# Nanobody design against ribosomal protein uL14

The starting design is a 112-residue nanobody (VHH) directed at large ribosomal subunit protein uL14 from Alphaproteobacteria. All structures and binding outcomes here are computed predictions, not measurements.

Target sequence: MIQMQTRLNVADNTGAKNVMCIKVLGGAGRRFAVPGDVIVVSVKSALPKTKGAKVKKGAVHKALVVRSAKGLKRNDGSLIAFSENAAILLKADGEPLGTRIFGPVPKELRQGYMKVVSLAPEVY

Starting nanobody: EVQLVESGGGLVQAGGSLRLSCVASGITIFNDVMAWYRQPPGNERDWVATIYGSMVFYADSVKGRFTVSRDNAKNTLYLQMNSLEPEDTATYYCWDIDRDIWGQGTLVTVSS

Predicted structure:
């Protein structure tokens, strides 16, 4: 379950490596996020700026959940689950902060996040 | 009708202090993630601090010098800036992250 204090791997090339969820966005009382949800995160580890990082450790960003270990139940009753919880960082306008996405993303992201899907190497 | 309005910017000598305010209207901000950003002249917007509930996060460059607080009754977010340096010169913005609303900004100039 992705919720407040959940750690996530970063699946983009911003230089952030690990983040912690501060808040799940999307309405009052939301506690859990699934792929496709936007969360607010604090960067817990990052590459140094000298190695091309676009973010600093401790910085707070919006992030899009792209993978969940608990998974996502689809309308046909199937479950798509991943080996990790992962997110990508977003700019203030909601666009990806990075230019590359690592690893697969679920096809549900096509609804609202077509840029993310286009940058991903695989879509499940 | 929903807006955030920053104020309190101005010219200050290095080592001085300013308190910035961000007043929200048309919304209640106390359950939202609120942030301060700044944009130095000719540069991109840079994160300064974030507050959510009792949690406050600061950029390393301002930690120990800047303090975020808020007054929920006045629907106002504050940024207390102490020990100002010329590198702190920027337009300061508040941001309601939940609602994706920015204020117009307030200019802070720190002279040597």
């Amino acid at each position: 379950m992705i919720q407040m204090q959940t750690r996530l791997n970063v699946a983009d090339n911003t230089g952030a490596k690990n983040v912690m969820c501060i808040k799940v966005l999307g309405g009052a009382g939301r506690r859990f996020a699934v792929p496709g949800d936007v969360i607010v995160v604090s960067v817990k580890s990052a590459l140094p700026k000298t190695k091309g990082a676009k973010v600093k450790k401790g910085a707070v960003h919006k992030a899009l959940v792209v993978r969940s270990a608990k998974g996502l139940k689809r309308n046909d009753g199937s479950l798509i689950a991943f080996s990790e919880n992962a997110a990508i960082l977003l700019k203030a306008d909601g666009e990806p902060l990075g230019t590359r996405i690592f690893g697969p993303v679920p096809k549900e992201l096509r609804q609202g996040y077509m840029k993310v899907v286009s940058l991903a190497p695989e879509v499940y | 009708e929903v807006q955030l309005v920053e104020s309190g910017g101005g010219l200050v000598q290095a080592g001085g202090s300013l308190r910035l305010s961000c007043v929200a209207s048309g919304i209640t901000i106390f359950n939202d993630v609120m942030a301060w950003y700044r944009q130095p002249p000719g540069n991109e917007r840079d994160w300064v601090a974030t507050i959510y509930g009792s949690m406050v996060f600061y950029a390393d460059s301002v930690k120990g010098r800047f303090t975020v607080s808020r007054d929920n009754a006045k629907n106002t977010l504050y940024l207390q800036m102490n020990s100002l340096e010329p590198e702190d010169t920027a337009t300061y913005y508040c941001w309601d992250i939940d609602r994706d609303i920015w204020g117009q900004g307030t200019l802070v100039t720190v002279s040597s």

Residues are numbered sequentially along each chain, not by an antibody scheme.

The nanobody sits on a group of target strands bearing Ile22, Val40 and Val60, along with two lysines, Lys23 and Lys62. From CDR1, Val33 touches Lys23 and Val40, and the Asn31 backbone hydrogen-bonds to Lys23. From CDR2, Thr50, Tyr52 and Phe57 together cover Ile22, Lys23 and Val60, while Met55 reaches Met4. In CDR3, Trp95 and Ile97 lie against Lys62, and Asp98 forms a salt bridge with Lys23. Framework Trp47 rests on target residues Gly58 to Val60.

Each candidate is built from and compared with the incumbent, the best design so far. Edits always refer to nanobody residues.

## 1. Asp32Asn + Tyr52Ser

Asp32 in CDR1 only grazes the target's Lys23, while Tyr52 in CDR2 rests against Ile22 and Lys23. Predicted affinity decreases sharply, and no reliable binding mode emerges. Losing the aromatic ring is a plausible cause, but a negative charge near Lys23 also disappears, and the effects cannot be separated.

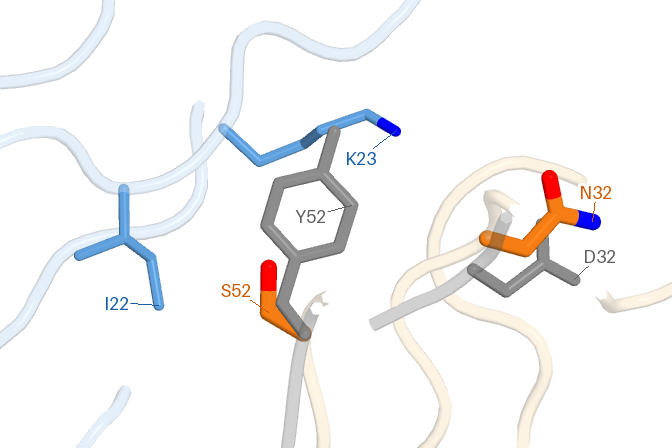
Asp32Asn + Tyr52Ser near Ile22 and Lys23, with old side chains in gray, new ones in orange and target residues in blue. Only one of the repeated predictions is pictured each time, with dashes for its possible hydrogen bonds; the discussion ignores those that don't recur across predictions.

## 2. Val33Lys + Tyr52Asp

Val33 in CDR1 touches the target's Lys23 and Val40, and Tyr52 covers Ile22 and Lys23. The candidate underperforms badly in silico and has no dependable placement. Both edits put charge where the contacts were largely nonpolar, so either could be responsible.

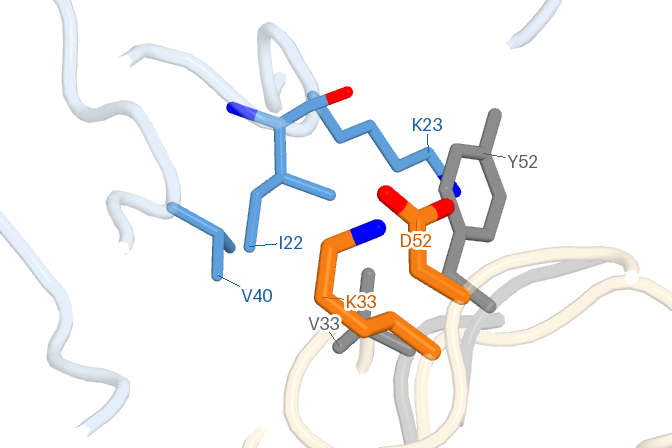
Val33Lys + Tyr52Asp, overlaid on the earlier pose, with target Ile22, Lys23 and Val40.

## 3. Asp32Tyr + Ile97Leu

Asp32 is at the fringe of the target's Lys23, and Ile97 in CDR3 leans on Lys62. Computed binding is essentially unchanged, so the incumbent stays.

Tyr32 remains peripheral. Leu97 touches Val40, Val60 and Lys62, and the backbones of binder residues 97 and 98 both hydrogen-bond to Lys62. Meanwhile, binder Val33 loses Lys23 and Trp47 loses Val60, so the gains and losses may cancel.

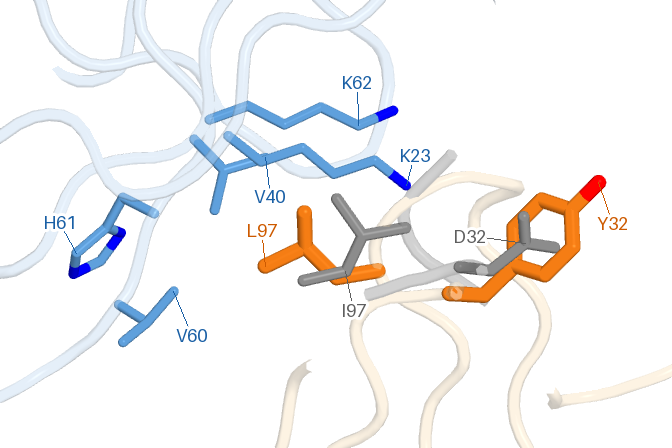
Asp32Tyr + Ile97Leu with target Lys23, Val40, Val60, His61 and Lys62.

## 4. Val33Ala + Met55Arg

Val33 contacts the target's Lys23 and Val40, while Met55 in CDR2 meets Met4. Computed binding goes down steeply, leaving the complex uncertain. Alanine may leave a gap, or arginine may be a poor neighbor for the nonpolar Met4. Neither edit is tested alone.

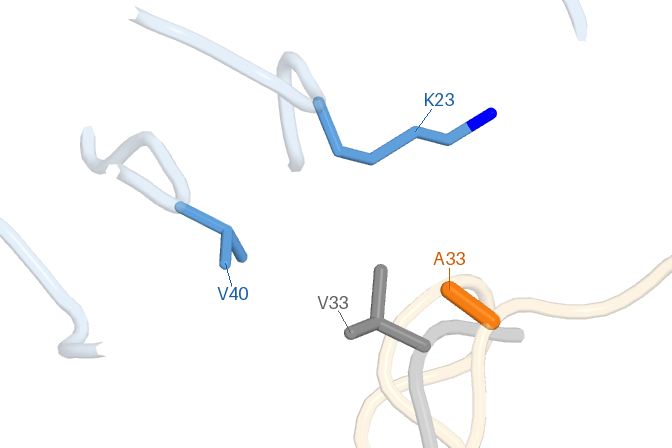
The Val33Ala edit beside target Lys23 and Val40.

## 5. Val33Ile

This edit adds one carbon to the side chain touching the target's Lys23 and Val40. The result is a large decrease in predicted affinity, with no trustworthy pose. Since isoleucine is also hydrophobic and beta-branched, the likely problem is lack of room.

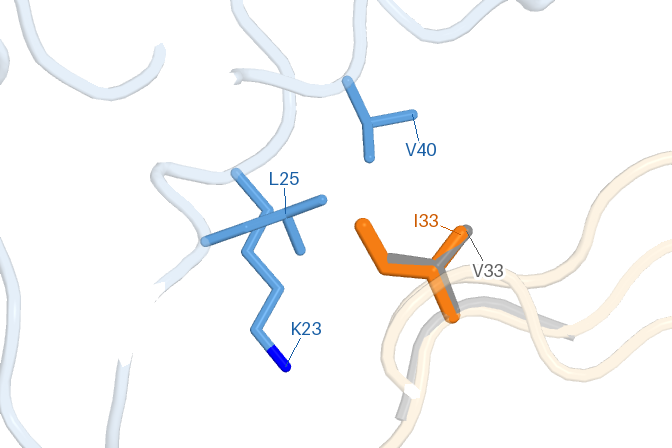
Val33Ile, overlaid on the earlier pose, with target Lys23, Leu25 and Val40.

## 6. Thr50Asp

Thr50 in CDR2 sits against the target's Val60. With aspartate there, the candidate underperforms by a wide margin in silico, and the model cannot place it with confidence. Burying a carboxylate against valine probably costs it water without supplying a polar partner.

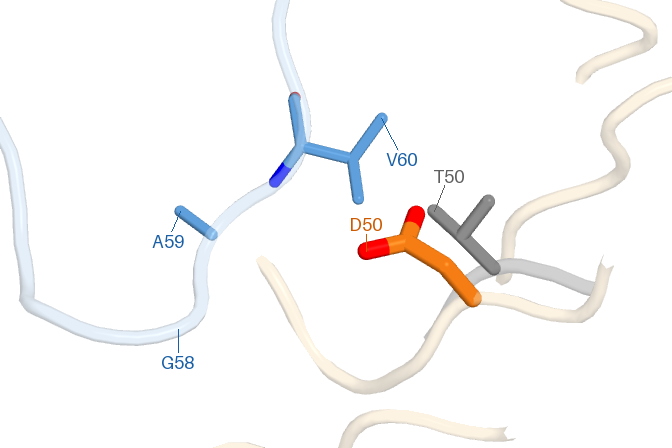
Thr50Asp facing target Gly58, Ala59 and Val60.

## 7. Tyr52Arg

The Tyr52 ring lies across the target's Ile22 and Lys23. Predicted affinity decreases greatly, and no convincing complex forms. Arginine brings positive charge next to Lys23, but serine and aspartate also appeared here in poorly scoring pairs, so the simplest shared explanation is the missing ring.

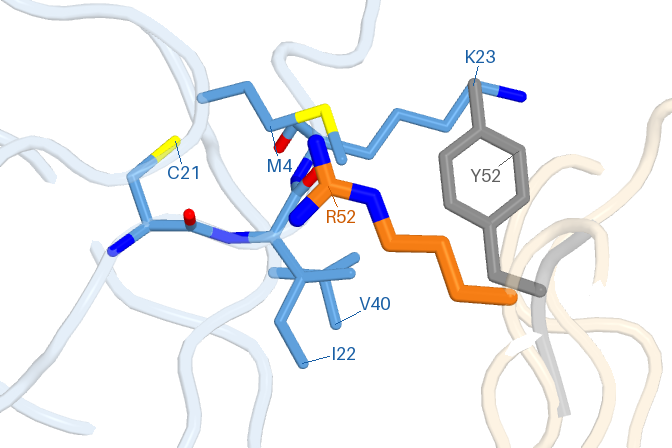
Tyr52Arg, overlaid on the earlier pose, with target residues including Ile22, Lys23 and Val40.

## 8. Asp98Glu

Asp98 in CDR3 forms a salt bridge with the target's Lys23, and this edit lengthens it by one methylene. Computed binding goes up, making this candidate the incumbent.

Glu98 keeps the bridge, adds side-chain packing with Lys23 and Leu25, and hydrogen-bonds to Lys62 through its backbone. The longer reach probably suits this spot better. Elsewhere, binder Val33 gains Ile22, framework Glu44 pairs with target Lys49, and Ile97 moves from Lys62 toward Val60. Binder Trp47 and Trp95 lose Val60 and Ala92, respectively.

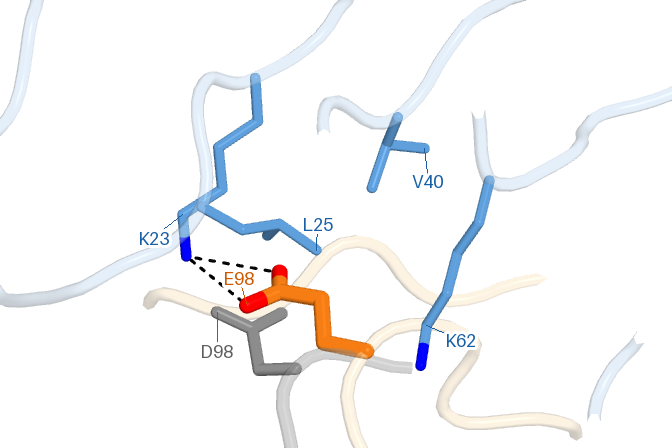
Asp98Glu with target Lys23, Leu25, Val40 and Lys62.

## 9. Ile97Arg

In the incumbent, Ile97 nestles against the target's Val40, Val60 and His61. Arginine underperforms severely in silico and yields no credible pose. Its charged group is probably ill suited to two valines, particularly with Lys23 and Lys62 nearby.

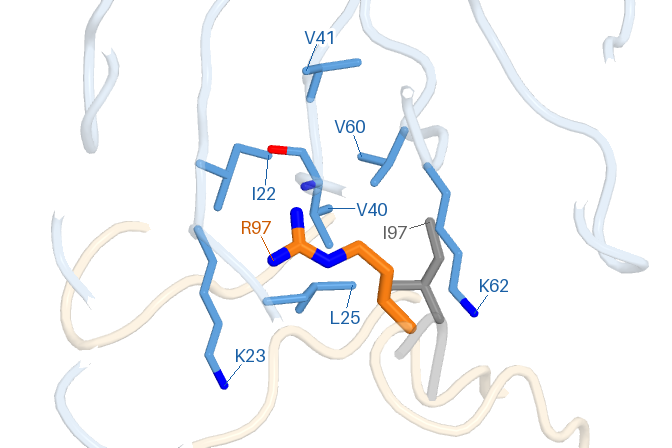
Ile97Arg, overlaid on the earlier pose, with target residues including Lys23, Val40, Val60 and Lys62.

## 10. Met55Leu

Met55 now touches the target's Met4 and Ile22. Predicted affinity holds about level, and the edit is not kept. Leu55 retains Met4 but not Ile22, which suggests that either nonpolar side chain will do and that this Ile22 contact adds little.

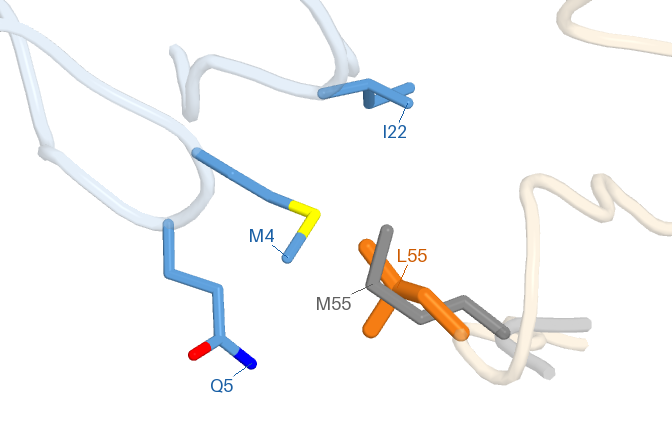
Met55Leu beside target Met4, Gln5 and Ile22.

## 11. Phe57Trp + Ile97Met

Phe57 in CDR2 currently lies against the target's Met20, and Ile97 against Val40, Val60 and His61. The pair outperforms the incumbent in silico, and both edits carry forward with Glu98.

The pose shifts. Trp57 spans Ile22 and Val60, while Met97 contacts Val40 and Lys62 and makes a backbone hydrogen bond to Lys62. Binder Trp47 regains Val60, and Trp95 picks up Lys62 and Ala92. Binder Val33 leaves Ile22, and the framework salt bridges from Glu44 and Asp46 to target Lys49 and Lys56 are lost. Better nonpolar coverage seems to outweigh those bridges, though neither edit can be credited alone.

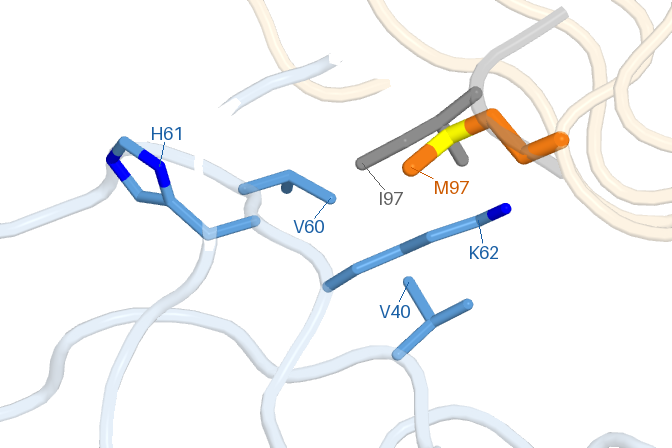
The Ile97Met edit with target Val40, Val60, His61 and Lys62.

## 12. Val33Pro

At this stage Val33 rests on the target's Lys23. Predicted affinity increases with proline, which joins the incumbent.

Pro33 keeps the Lys23 contact, and the new interactions appear in CDR3, where Glu98 hydrogen-bonds to the backbone of target Gly26 and Gly27. Glu98 still forms its salt bridge but packs less against Lys23, and binder Asn31 loses its backbone hydrogen bond to that lysine. The compact, rigid ring may fit the tight space and let Glu98 settle against the glycine loop.

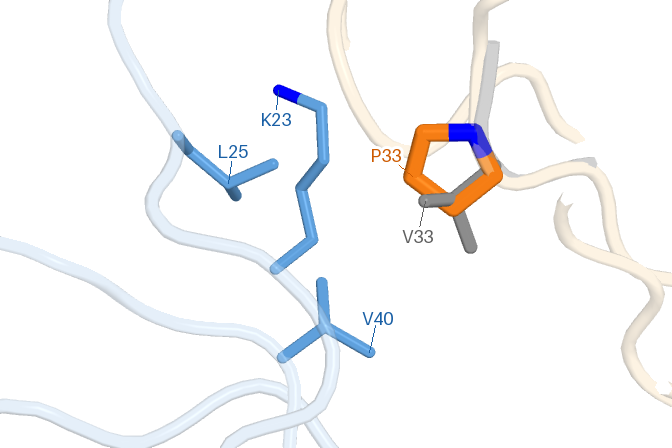
Val33Pro with target Lys23, Leu25 and Val40.

## 13. Met97Gln

Met97 touches the target's Val40 and Lys62, with a backbone hydrogen bond to the latter. Computed binding goes down heavily. The nanobody takes a different pose, in which Gln97 contacts Ala59 and hydrogen-bonds to the Val60 backbone. Glutamine is close to methionine in length, so its polarity is the likely trouble.

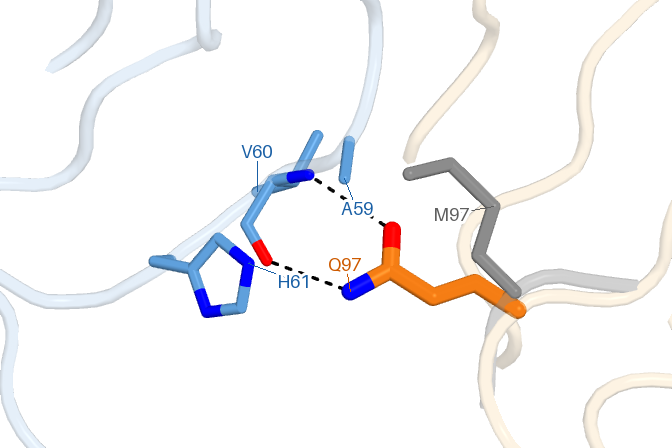
Met97Gln, with the old binder overlaid on the new pose, near target Ala59, Val60 and His61.

## 14. Pro33Phe

Pro33 sits against the target's Lys23. Phenylalanine brings a major decrease in predicted affinity, and the binding mode is left unresolved. As with isoleucine, the side chain is probably too large, and any benefit from proline's rigidity is also lost.

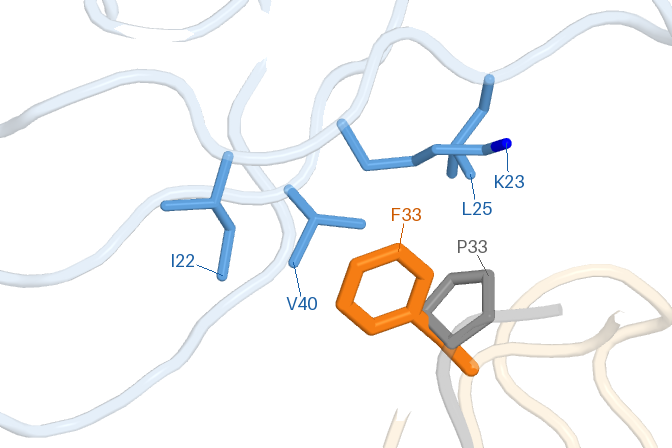
Pro33Phe with target Ile22, Lys23, Leu25 and Val40.

## 15. Trp57Asn

Trp57 covers the target's Ile22 and Val60. This candidate strongly underperforms in silico, with no well-defined complex. A small polar amide presumably cannot shield the hydrophobic surface that an aromatic ring covers.

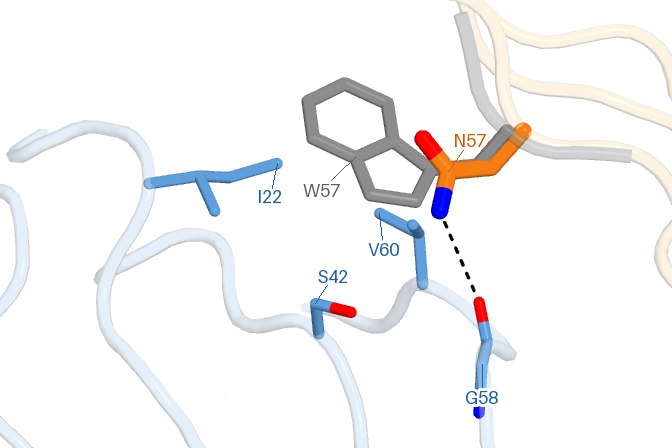
Trp57Asn with target Ile22, Ser42, Gly58 and Val60.

## 16. Asp100Thr

Asp100 in CDR3 makes only glancing contact with the target's Lys62 and Ala92. Computed binding goes down, although Thr100 forms a hydrogen bond to Lys62. The contacts alone do not explain this. Aspartate's charge may attract the lysine even without a direct salt bridge.

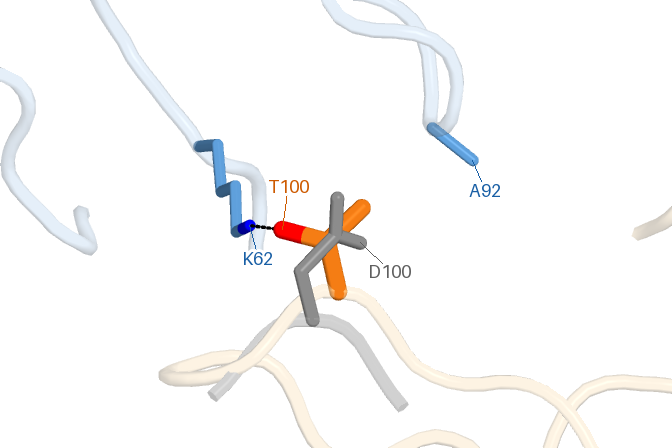
Asp100Thr beside target Lys62 and Ala92.

## 17. Asn31Phe

Asn31 in CDR1 now just brushes the target's Lys23. Predicted affinity stays much the same, and the incumbent is retained. Phe31 is equally peripheral, so the ring apparently finds no surface to use.

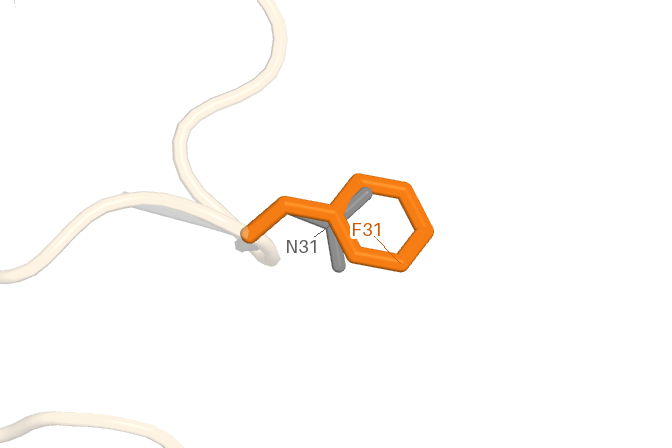
Asn31Phe, with no target residue close enough to be drawn.

## 18. Thr50Phe + Tyr52Ile

Thr50 touches the target's Val60, and Tyr52 lies on Ile22 and Lys23. Together, the edits send computed binding far down.

Phe50 reaches Ile22, Val40 and Val60, whereas Ile52 keeps only Lys23. Binder Asp100 gains a salt bridge with Lys62, but Glu98 loses its bridge with Lys23. Extra bulk at 50 or the missing ring at 52 could be at fault, and the added contacts evidently do not compensate.

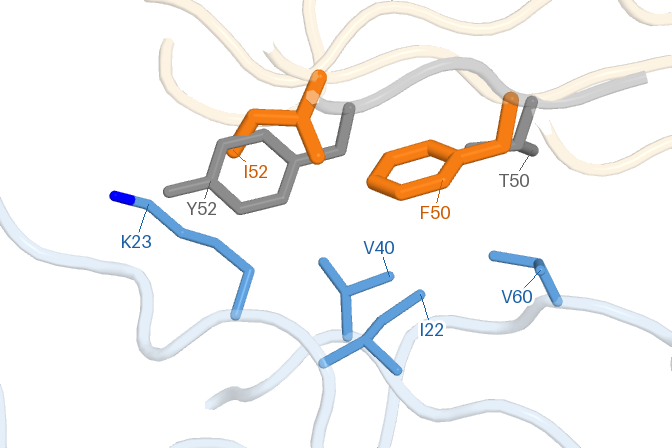
Thr50Phe + Tyr52Ile with target Ile22, Lys23, Val40 and Val60.

## The final design and what uL14 favors

The best design is candidate 12, which carries Val33Pro + Phe57Trp + Ile97Met + Asp98Glu. It far outperforms the starting nanobody in silico, and its interface is predicted with confidence.

Final nanobody: EVQLVESGGGLVQAGGSLRLSCVASGITIFNDPMAWYRQPPGNERDWVATIYGSMVWYADSVKGRFTVSRDNAKNTLYLQMNSLEPEDTATYYCWDMERDIWGQGTLVTVSS

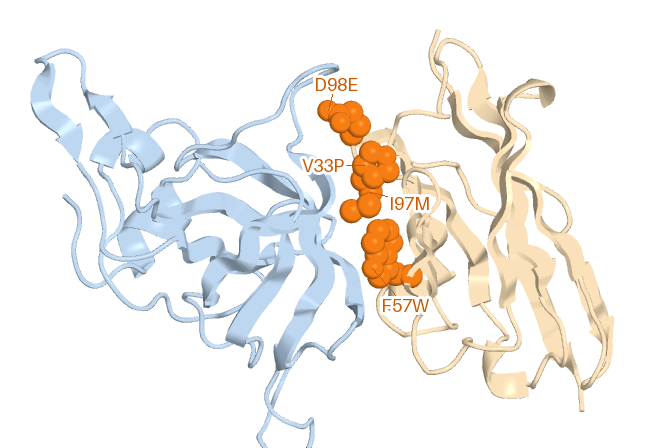
The final complex, with the target in pale blue, the nanobody in pale orange and side chains that differ from the start as orange spheres.

The predictions favor nonpolar cover over the target's Ile22, Val40 and Val60. On the binder, that means aromatic rings at 52 and 57 (tyrosine and tryptophan), threonine at 50 and a hydrophobic chain such as methionine at 97. Position 33, against Lys23, does best with a compact residue, especially proline. Binder Trp47, Trp95 and Trp102 complete the interface around target Ala59, Val60, Lys62 and Ala92, though none was varied.

Negative charge is favored near the target's lysines. Glutamate at binder position 98 pairs with Lys23 and also reaches the Gly26 and Gly27 backbone, and aspartate is preferred to threonine at 100, near Lys62. Positions 31 and 32 appear more permissive, and 55 accepts leucine as well as methionine.

The predictions argue against anything larger than valine at 33, against giving up the rings at 52 or 57, and against charged or amide side chains at the binder positions that face the hydrophobic patch.